Designing a minibinder against a bacterial RNA 2',3'-cyclic phosphodiesterase

The site on this enzyme poses a mixed chemical problem. Basic residues, including Arg20, Arg110, Arg154 and Lys156, share the surface with the hydrophobic Phe67, Phe103 and Leu191. A binder must cover nonpolar groups while compensating any charge it shields from water.

Target sequence: MNSEHQQLVDKLREESGSLRLFIAVAFNDAIRAAGAELIRRLQTGARFTGAFPTWVKAEGLHQTLVFLGNQPPTRVQEICALMESVSQHSSPFRVSVGGVHFFPTDKNPRVISVGLRGDVESLHALQLTLSERCRAAGLTAEDRPFRPHVTLARIKSMRGLPGLRDVVAMHRAVQLGEMVVDRITLYRSRLHPDGAEYDVLYESFLSAPQV

Starting binder, 94 residues: MTTYEQLVELMVKFLNNDELITYKEAKEKTKEIIKDLSDKEIIDVLAKVMAEKDNPFKDGDDQMIPYMIFLEVMGNDIDADKFFERLNEVFEEQ

A model of the two together, with the target as the first chain:
Amino acid sequence: MNSEHQQLVDKLREESGSLRLFIAVAFNDAIRAAGAELIRRLQTGARFTGAFPTWVKAEGLHQTLVFLGNQPPTRVQEICALMESVSQHSSPFRVSVGGVHFFPTDKNPRVISVGLRGDVESLHALQLTLSERCRAAGLTAEDRPFRPHVTLARIKSMRGLPGLRDVVAMHRAVQLGEMVVDRITLYRSRLHPDGAEYDVLYESFLSAPQV
Amino acid sequence: MTTYEQLVELMVKFLNNDELITYKEAKEKTKEIIKDLSDKEIIDVLAKVMAEKDNPFKDGDDQMIPYMIFLEVMGNDIDADKFFERLNEVFEEQ
Repeated sequence: MNSEHQQLVDKLREESGSLRLFIAVAFNDAIRAAGAELIRRLQTGARFTGAFPTWVKAEGLHQTLVFLGNQPPTRVQEICALMESVSQHSSPFRVSVGGVHFFPTDKNPRVISVGLRGDVESLHALQLTLSERCRAAGLTAEDRPFRPHVTLARIKSMRGLPGLRDVVAMHRAVQLGEMVVDRITLYRSRLHPDGAEYDVLYESFLSAPQV
Repeated sequence: MTTYEQLVELMVKFLNNDELITYKEAKEKTKEIIKDLSDKEIIDVLAKVMAEKDNPFKDGDDQMIPYMIFLEVMGNDIDADKFFERLNEVFEEQ
């Protein structure tokens, strides 16, 4: 275990208690800016529907790969080393972000989201490898199929849903842009009454040579 | 323990990795816990689980998980109108 990882562990132990952790793809500034504009447009359209979804902050847009849940700070070294191992054997790839839809289904909507397209095969392979390593290390038991989606808003009320469906449909084909996925990020989530706050704890770069 | 209390305990353990419960196991345990409930009672208990003020699911993708589990256990057949109506009532009761 290198001293960089040990210094991170030492810092986090000073904060005490368990840490709520997940590993994700963070989006670049261009995707975040496009996401902020999309959220603003959706908020404006939804205002006249009577719907009051809870909109996410564009700075927090990400695609979760593996949720680790509550972990003691002493496990962070192991998690960082695991991320490095996966990253060293993974090549960067390109994705595009876009297409507004309801999740999990149009019939039972809980979330307004955008999807990922492009090299989704590489995205799924990265997620599978990372998830399998985390399970082997006893860090998670997650066994669900990976369904990429990026949350824009949470639906907490039936008020205005028909109008909200029309707003979402108007943006079905929207594109937020493309990016190279060249790293995975360890986030700490802190839950507040008005939403989640995300801290970046570690990043690991995909460094496998492309063949 | 009440059905509500059993489900909250299950979901907290699952989402926090307190016991390394798989999603499949969480679904199977949920199905057993609610097996004798009517659809109306299932909607009521789901709304209460989703509205739990101390739950760790308030934000992020985790907030979706109890709903997704129930949806799958119910064969993708939850009356969304009745669920959202009940959820709003539960929030107002808090």

All structures and changes in binding are computed, and none has been checked by measurement. Each trial mutates the template, meaning the best binder so far.

Trial 1. Against the template, p.Phe84Ala/p.Asn88Phe is predicted to lose heavily on affinity. In binder helix 5, Phe84 rests against target Arg110 and Lys156 through Met158, while Asn88 only grazes that area. The variant cannot be placed reliably, so its contacts are unknown. Losing the ring at 84 may be costly, but crowding at 88 could also contribute.

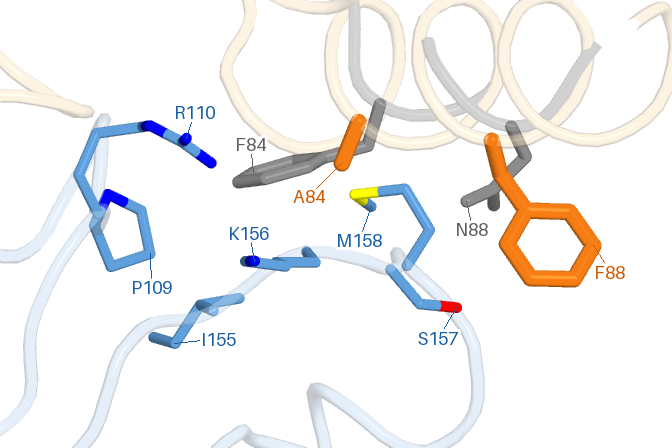
Mutations p.Phe84Ala/p.Asn88Phe, laid onto the earlier pose near target Arg110 and Lys156 through Met158, with old side chains gray, new ones orange and target residues blue. Dashes in these pictures mark polar contacts in a single prediction; the description keeps to bonds found in a majority of the models.

Trial 2. For p.Lys58Gln/p.Asp62Leu, predicted binding is higher. Binder loop residue Lys58 lies near target Lys156, a like charge, whereas neutral Gln58 hydrogen-bonds to it. In helix 4, position 62 trades a salt bridge with target Arg20 for nonpolar contact with target Phe67. Either change could explain the gain, and both enter the template.

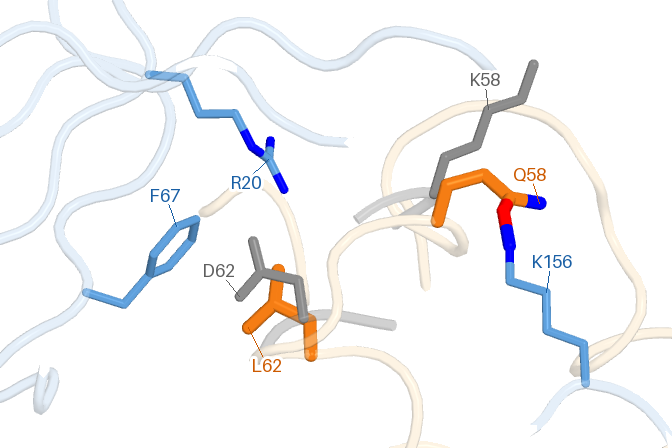
Mutations p.Lys58Gln/p.Asp62Leu with target Arg20, Phe67 and Lys156.

Trial 3. Under p.Lys24Gln/p.Gln58Glu/p.Ile65Leu, modelled binding is worse. Binder Glu58 forms a salt bridge with target Lys156 and a backbone hydrogen bond to target Arg154. However, binder Asn55 and Asp59 leave target Leu191, and position 24 loses its faint contact with target Asp143. Leu65, like isoleucine, lies against target Arg144. A new ion pair does not guarantee a net gain, and the template stands.

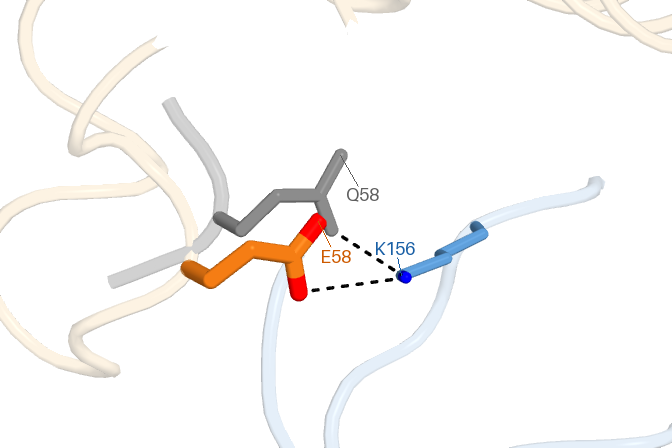
Mutation p.Gln58Glu with target Lys156.

Trial 4. With p.Asn88Asp, predicted binding goes up. This helix 5 mutation adds negative charge with almost no change in shape. Asparagine brushes target Ser157, and aspartate brushes Lys156 and Met158 as well. Attraction to this basic region plausibly explains the gain. Binder Asp81 also reaches target Met158, and the backbone of binder Leu15 bonds to target Arg20. Asp88 is kept.

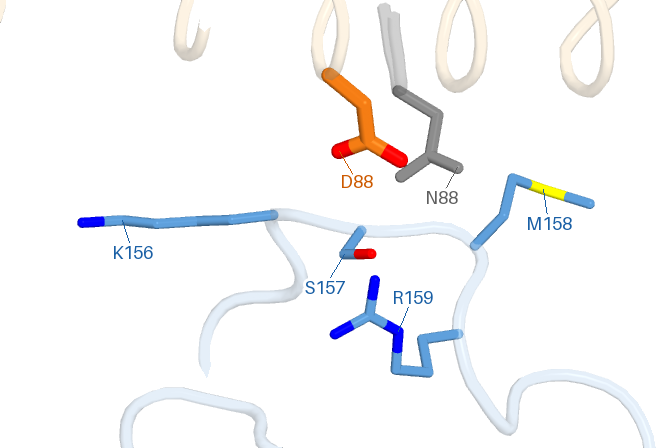
Mutation p.Asn88Asp with target Lys156 through Arg159.

Trial 5. Compared with the template, p.Leu15Met/p.Leu20Pro/p.Asp88Ser loses a great deal of predicted affinity. Binder position 15 loses its backbone hydrogen bond to target Arg20. Pro20 constrains a binder loop and meets target Thr140 and Ala141, where leucine meets Gly138 and Thr140. Ser88 removes the charge that has just helped. The three effects cannot be separated, and all are discarded.

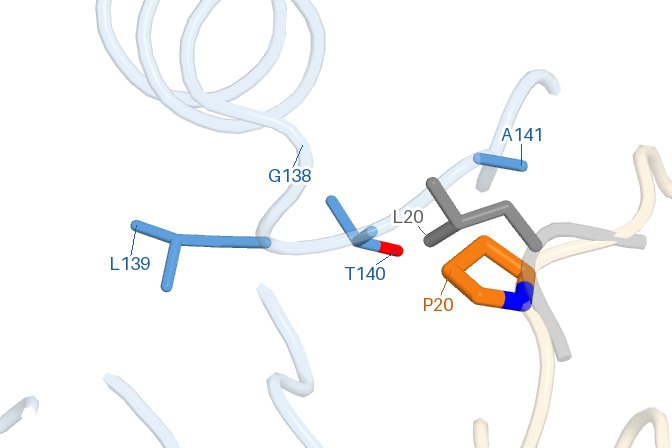
Mutation p.Leu20Pro with target Gly138 through Ala141.

Trial 6. For p.Asp18Arg/p.Asp59Arg, computed binding is much lower. Binder loop residue Asp59 pairs with target Arg20 and touches target Leu191, but Arg59 puts a positive charge beside Arg20. Binder Leu15 and Asn16 also lose their hydrogen bonds to that arginine. Position 18 skims target Asn70 either way, so repulsion at 59 is the likelier cause, though it is not isolated. Both aspartates stay.

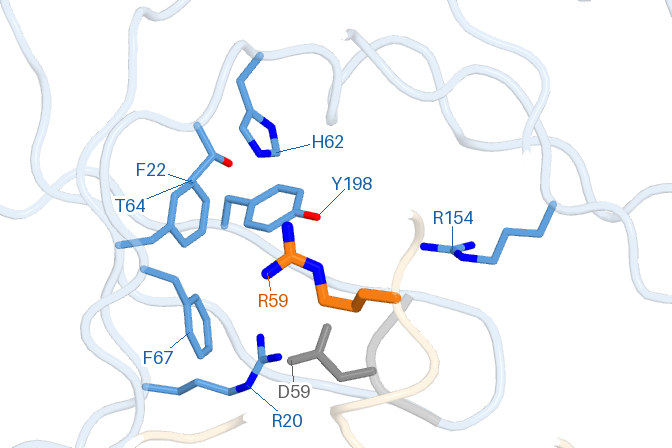
Mutation p.Asp59Arg with target residues including Arg20, Phe67 and Arg154.

Trial 7. Under p.Asn55Asp/p.Leu62Asp/p.Tyr67Phe, binding is expected to be worse. Binder Asp55 draws back from target Leu191. Asp62 still adjoins target Phe67, but offers a carboxylate to a nonpolar ring. Binder position 67 stays against target Asn108 and Arg110, but without its hydroxyl loses the hydrogen bond to Asn108. Any of these could contribute, and the template is unchanged.

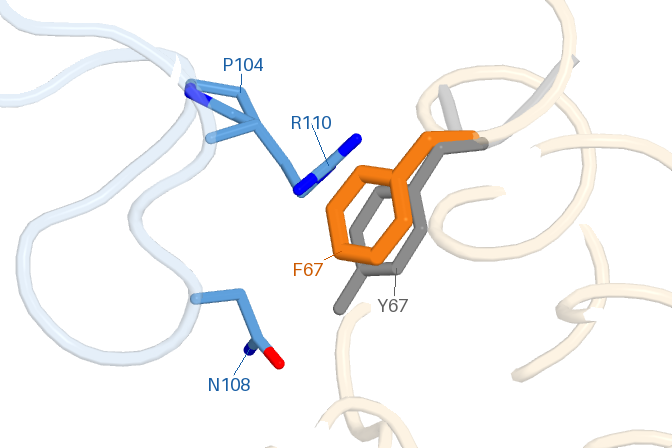
Mutation p.Tyr67Phe with target Pro104, Asn108 and Arg110.

Trial 8. With p.Leu15Ala, modelled binding falls sharply. The hydrogen bond from this helix 1 position to target Arg20 disappears, and contacts shift elsewhere, with binder Gly60 losing its bond to target Arg154. Alanine has the same backbone groups, so the effect is presumably indirect. Leucine may hold the helix in position, which would also fit the loss of that Arg20 bond with methionine. Leu15 remains.

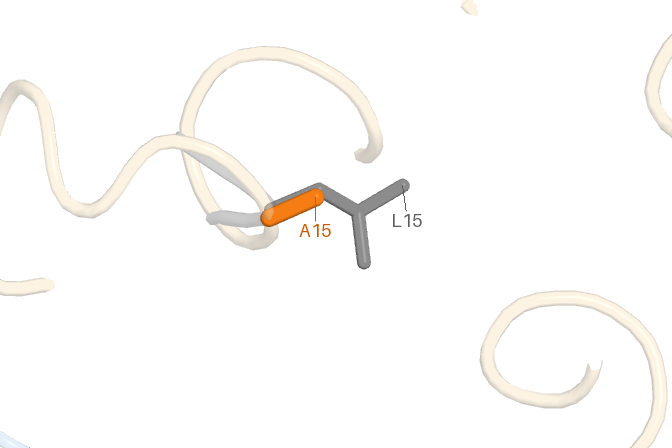
Mutation p.Leu15Ala, with no target residue near enough to be drawn.

Trial 9. Against the template, p.Tyr23Trp roughly ties on predicted affinity. In binder helix 2, both residues make a backbone hydrogen bond to target Asp143 and lie against target Arg144. Either aromatic ring apparently suits the arginine, and the larger one adds no evident benefit. Tyr23 is retained.

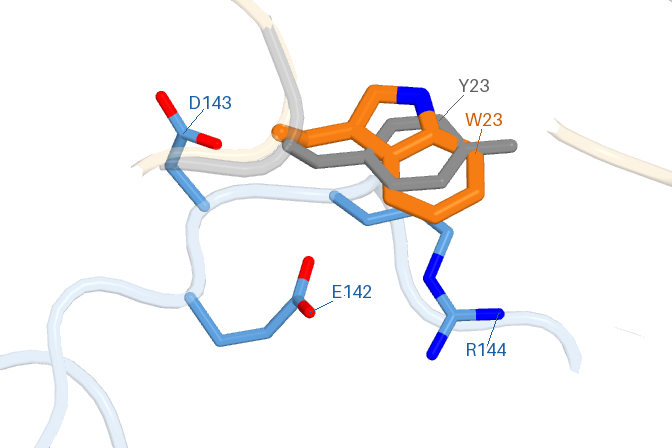
Mutation p.Tyr23Trp with target Glu142, Asp143 and Arg144.

Trial 10. For p.Thr3Ala/p.Gln63Met, predicted binding is higher. Binder position 3 makes no lasting target contact in either form. In helix 4, Gln63 only grazes target Arg154 and Lys156, whereas Met63 settles against Arg154, plausibly along its hydrocarbon stem. Backbone bonds to Arg154 now come from binder Met50 and Phe57 instead of Gly60. The contacts point to methionine, although it is not tested alone. Both mutations are carried forward.

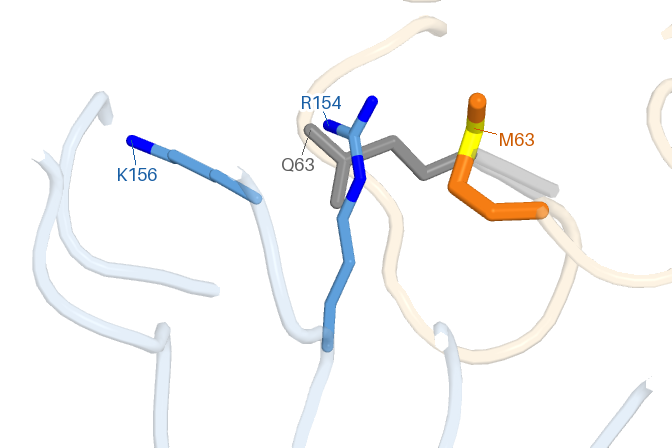
Mutation p.Gln63Met with target Arg154 and Lys156.

Trial 11. Under p.Leu87Phe, computed binding is far worse. Both side chains reach from binder helix 5 to target Arg110, so the local contact does not explain the loss. Binder Met50 and Phe57 lose their bonds to target Arg154, and Asn55 leaves target Leu191, suggesting that the ring disturbs the wider fit. Leu87 stays.

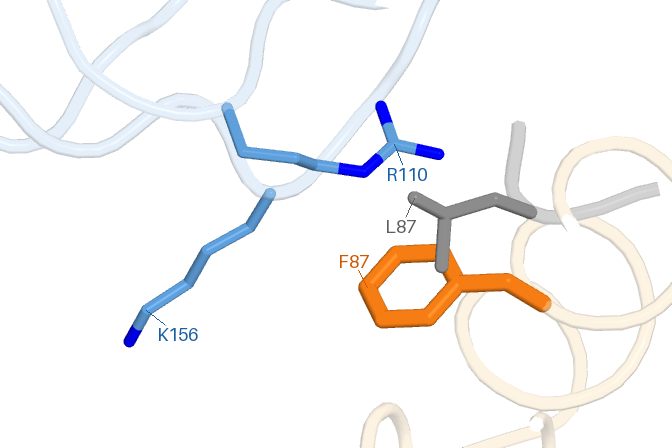
Mutation p.Leu87Phe with target Arg110 and Lys156.

Trial 12. With p.Leu87Gln/p.Phe91Glu, predicted binding drops steeply. Binder Gln87 keeps only a light touch on target Arg110. Glu91 forms a salt bridge with target Lys156, replacing a ring that covers Lys156 and Ser157. Binder Met68 and Leu71 also lose target Phe103 and Pro104. The ion pair seems a poor exchange for two hydrophobic side chains, and the template stands.

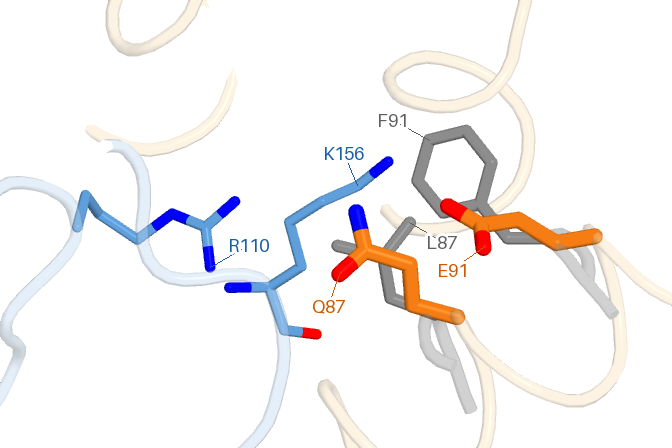
Mutations p.Leu87Gln/p.Phe91Glu with target Arg110 and Lys156, the old binder laid onto the new pose.

Trial 13. Against the template, p.Asn55Gly/p.Gly60Ala/p.Pro66Ala wins on predicted affinity. Binder Gly55 gives up most of the contact with target Leu191. Gly60 just reaches target Thr151, whereas Ala60 fits against target Arg154. Position 66 makes no persistent target contact, but replacing glycine and proline with alanine may steady helix 4. Binder Asp61 gains a hydrogen bond to target His149, and binder Asp81 one to target Asn108. The credit cannot be divided, and all three are adopted.

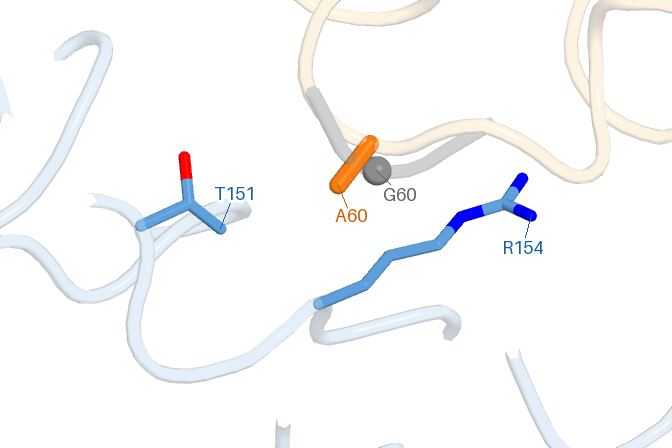
Mutation p.Gly60Ala with target Thr151 and Arg154.

Trial 14. For p.Thr22Ile/p.Tyr23Arg/p.Phe57Ala, modelled binding is much lower. The binder shifts on the target. Its residue 22 moves from target Asp143 to Ala141 and Glu142, while residue 23 leaves target Asp143 and Arg144 for Pro145, perhaps through repulsion between arginines. Binder position 57 loses its backbone bond to target Arg154. With several anchors disturbed, no single cause emerges, and none of the mutations is kept.

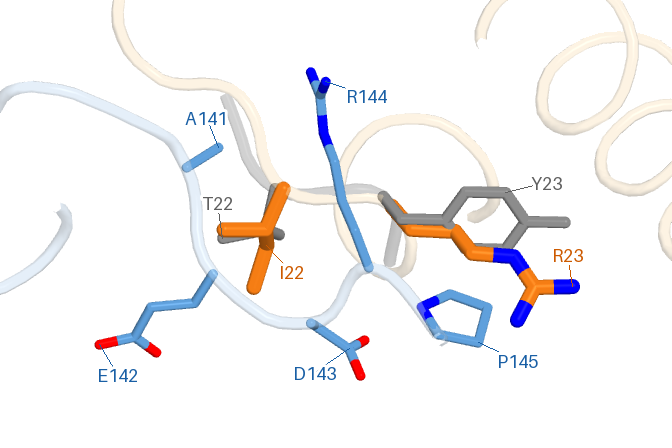
Mutations p.Thr22Ile/p.Tyr23Arg with target Ala141 through Pro145.

Trial 15. Under p.Thr22Tyr/p.Gln58Tyr, predicted binding is far worse. Binder Tyr22 keeps threonine's contact with target Asp143 and adds Ala141. Tyr58 leans on target Pro193, where glutamine lightly touches Arg154 and Leu191 through Pro193. Binder Asp81 loses its bond to target Asn108. These contacts do little to explain so large a loss, though the binder's loops may accommodate bulky rings poorly. The template is unchanged.

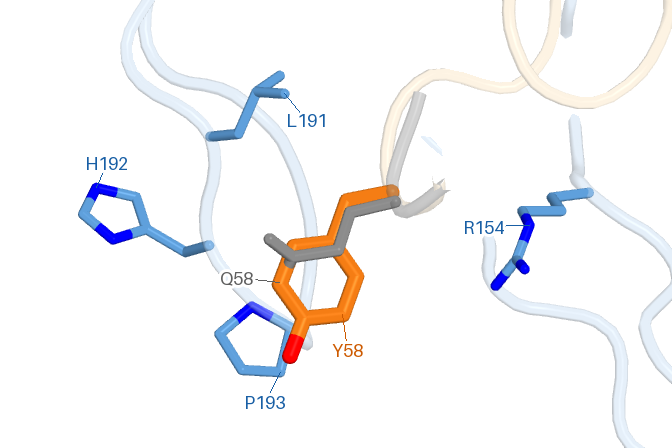
Mutation p.Gln58Tyr with target Arg154, Leu191, His192 and Pro193.

The best design comes from trial 13 and carries p.Thr3Ala/p.Asn55Gly/p.Lys58Gln/p.Gly60Ala/p.Asp62Leu/p.Gln63Met/p.Pro66Ala/p.Asn88Asp. It is predicted to bind far better than the starting binder, with a confidently modelled interface.

Final sequence: MTAYEQLVELMVKFLNNDELITYKEAKEKTKEIIKDLSDKEIIDVLAKVMAEKDGPFQDADLMMIAYMIFLEVMGNDIDADKFFERLDEVFEEQ

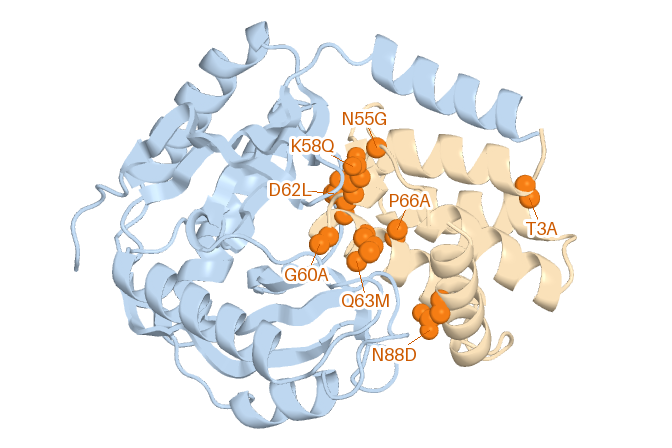
The final complex, with the target pale blue, the binder pale orange and side chains that differ from the start as orange spheres.

The predictions favor a binder that gives this target's basic residues both acidic partners and nonpolar cover. In the final model, binder Asp59 pairs with target Arg20, Asp81 with Lys107, Asp88 with Arg110 and Glu92 with Arg159, and Asp88 has the support of a single mutation. Nonpolar cover comes from binder Ala60 and Met63 on target Arg154, Phe84 and Leu87 on Arg110, and Phe91 on Lys156. The target's Phe67 is met by binder Leu62, and its Phe103 by Met64, Tyr67 and Met68. Binder Asn16, Asn17, Asp18 and Asp61 supply hydrogen bonds, and position 23 accepts tyrosine or tryptophan.

The clearest things to avoid are shrinking binder Leu15 and enlarging Leu87 to phenylalanine. Combined mutations also argue, less directly, against positive charge near target Arg20, bulky rings at binder positions 22 and 58, and trading hydrophobic contact for a new salt bridge.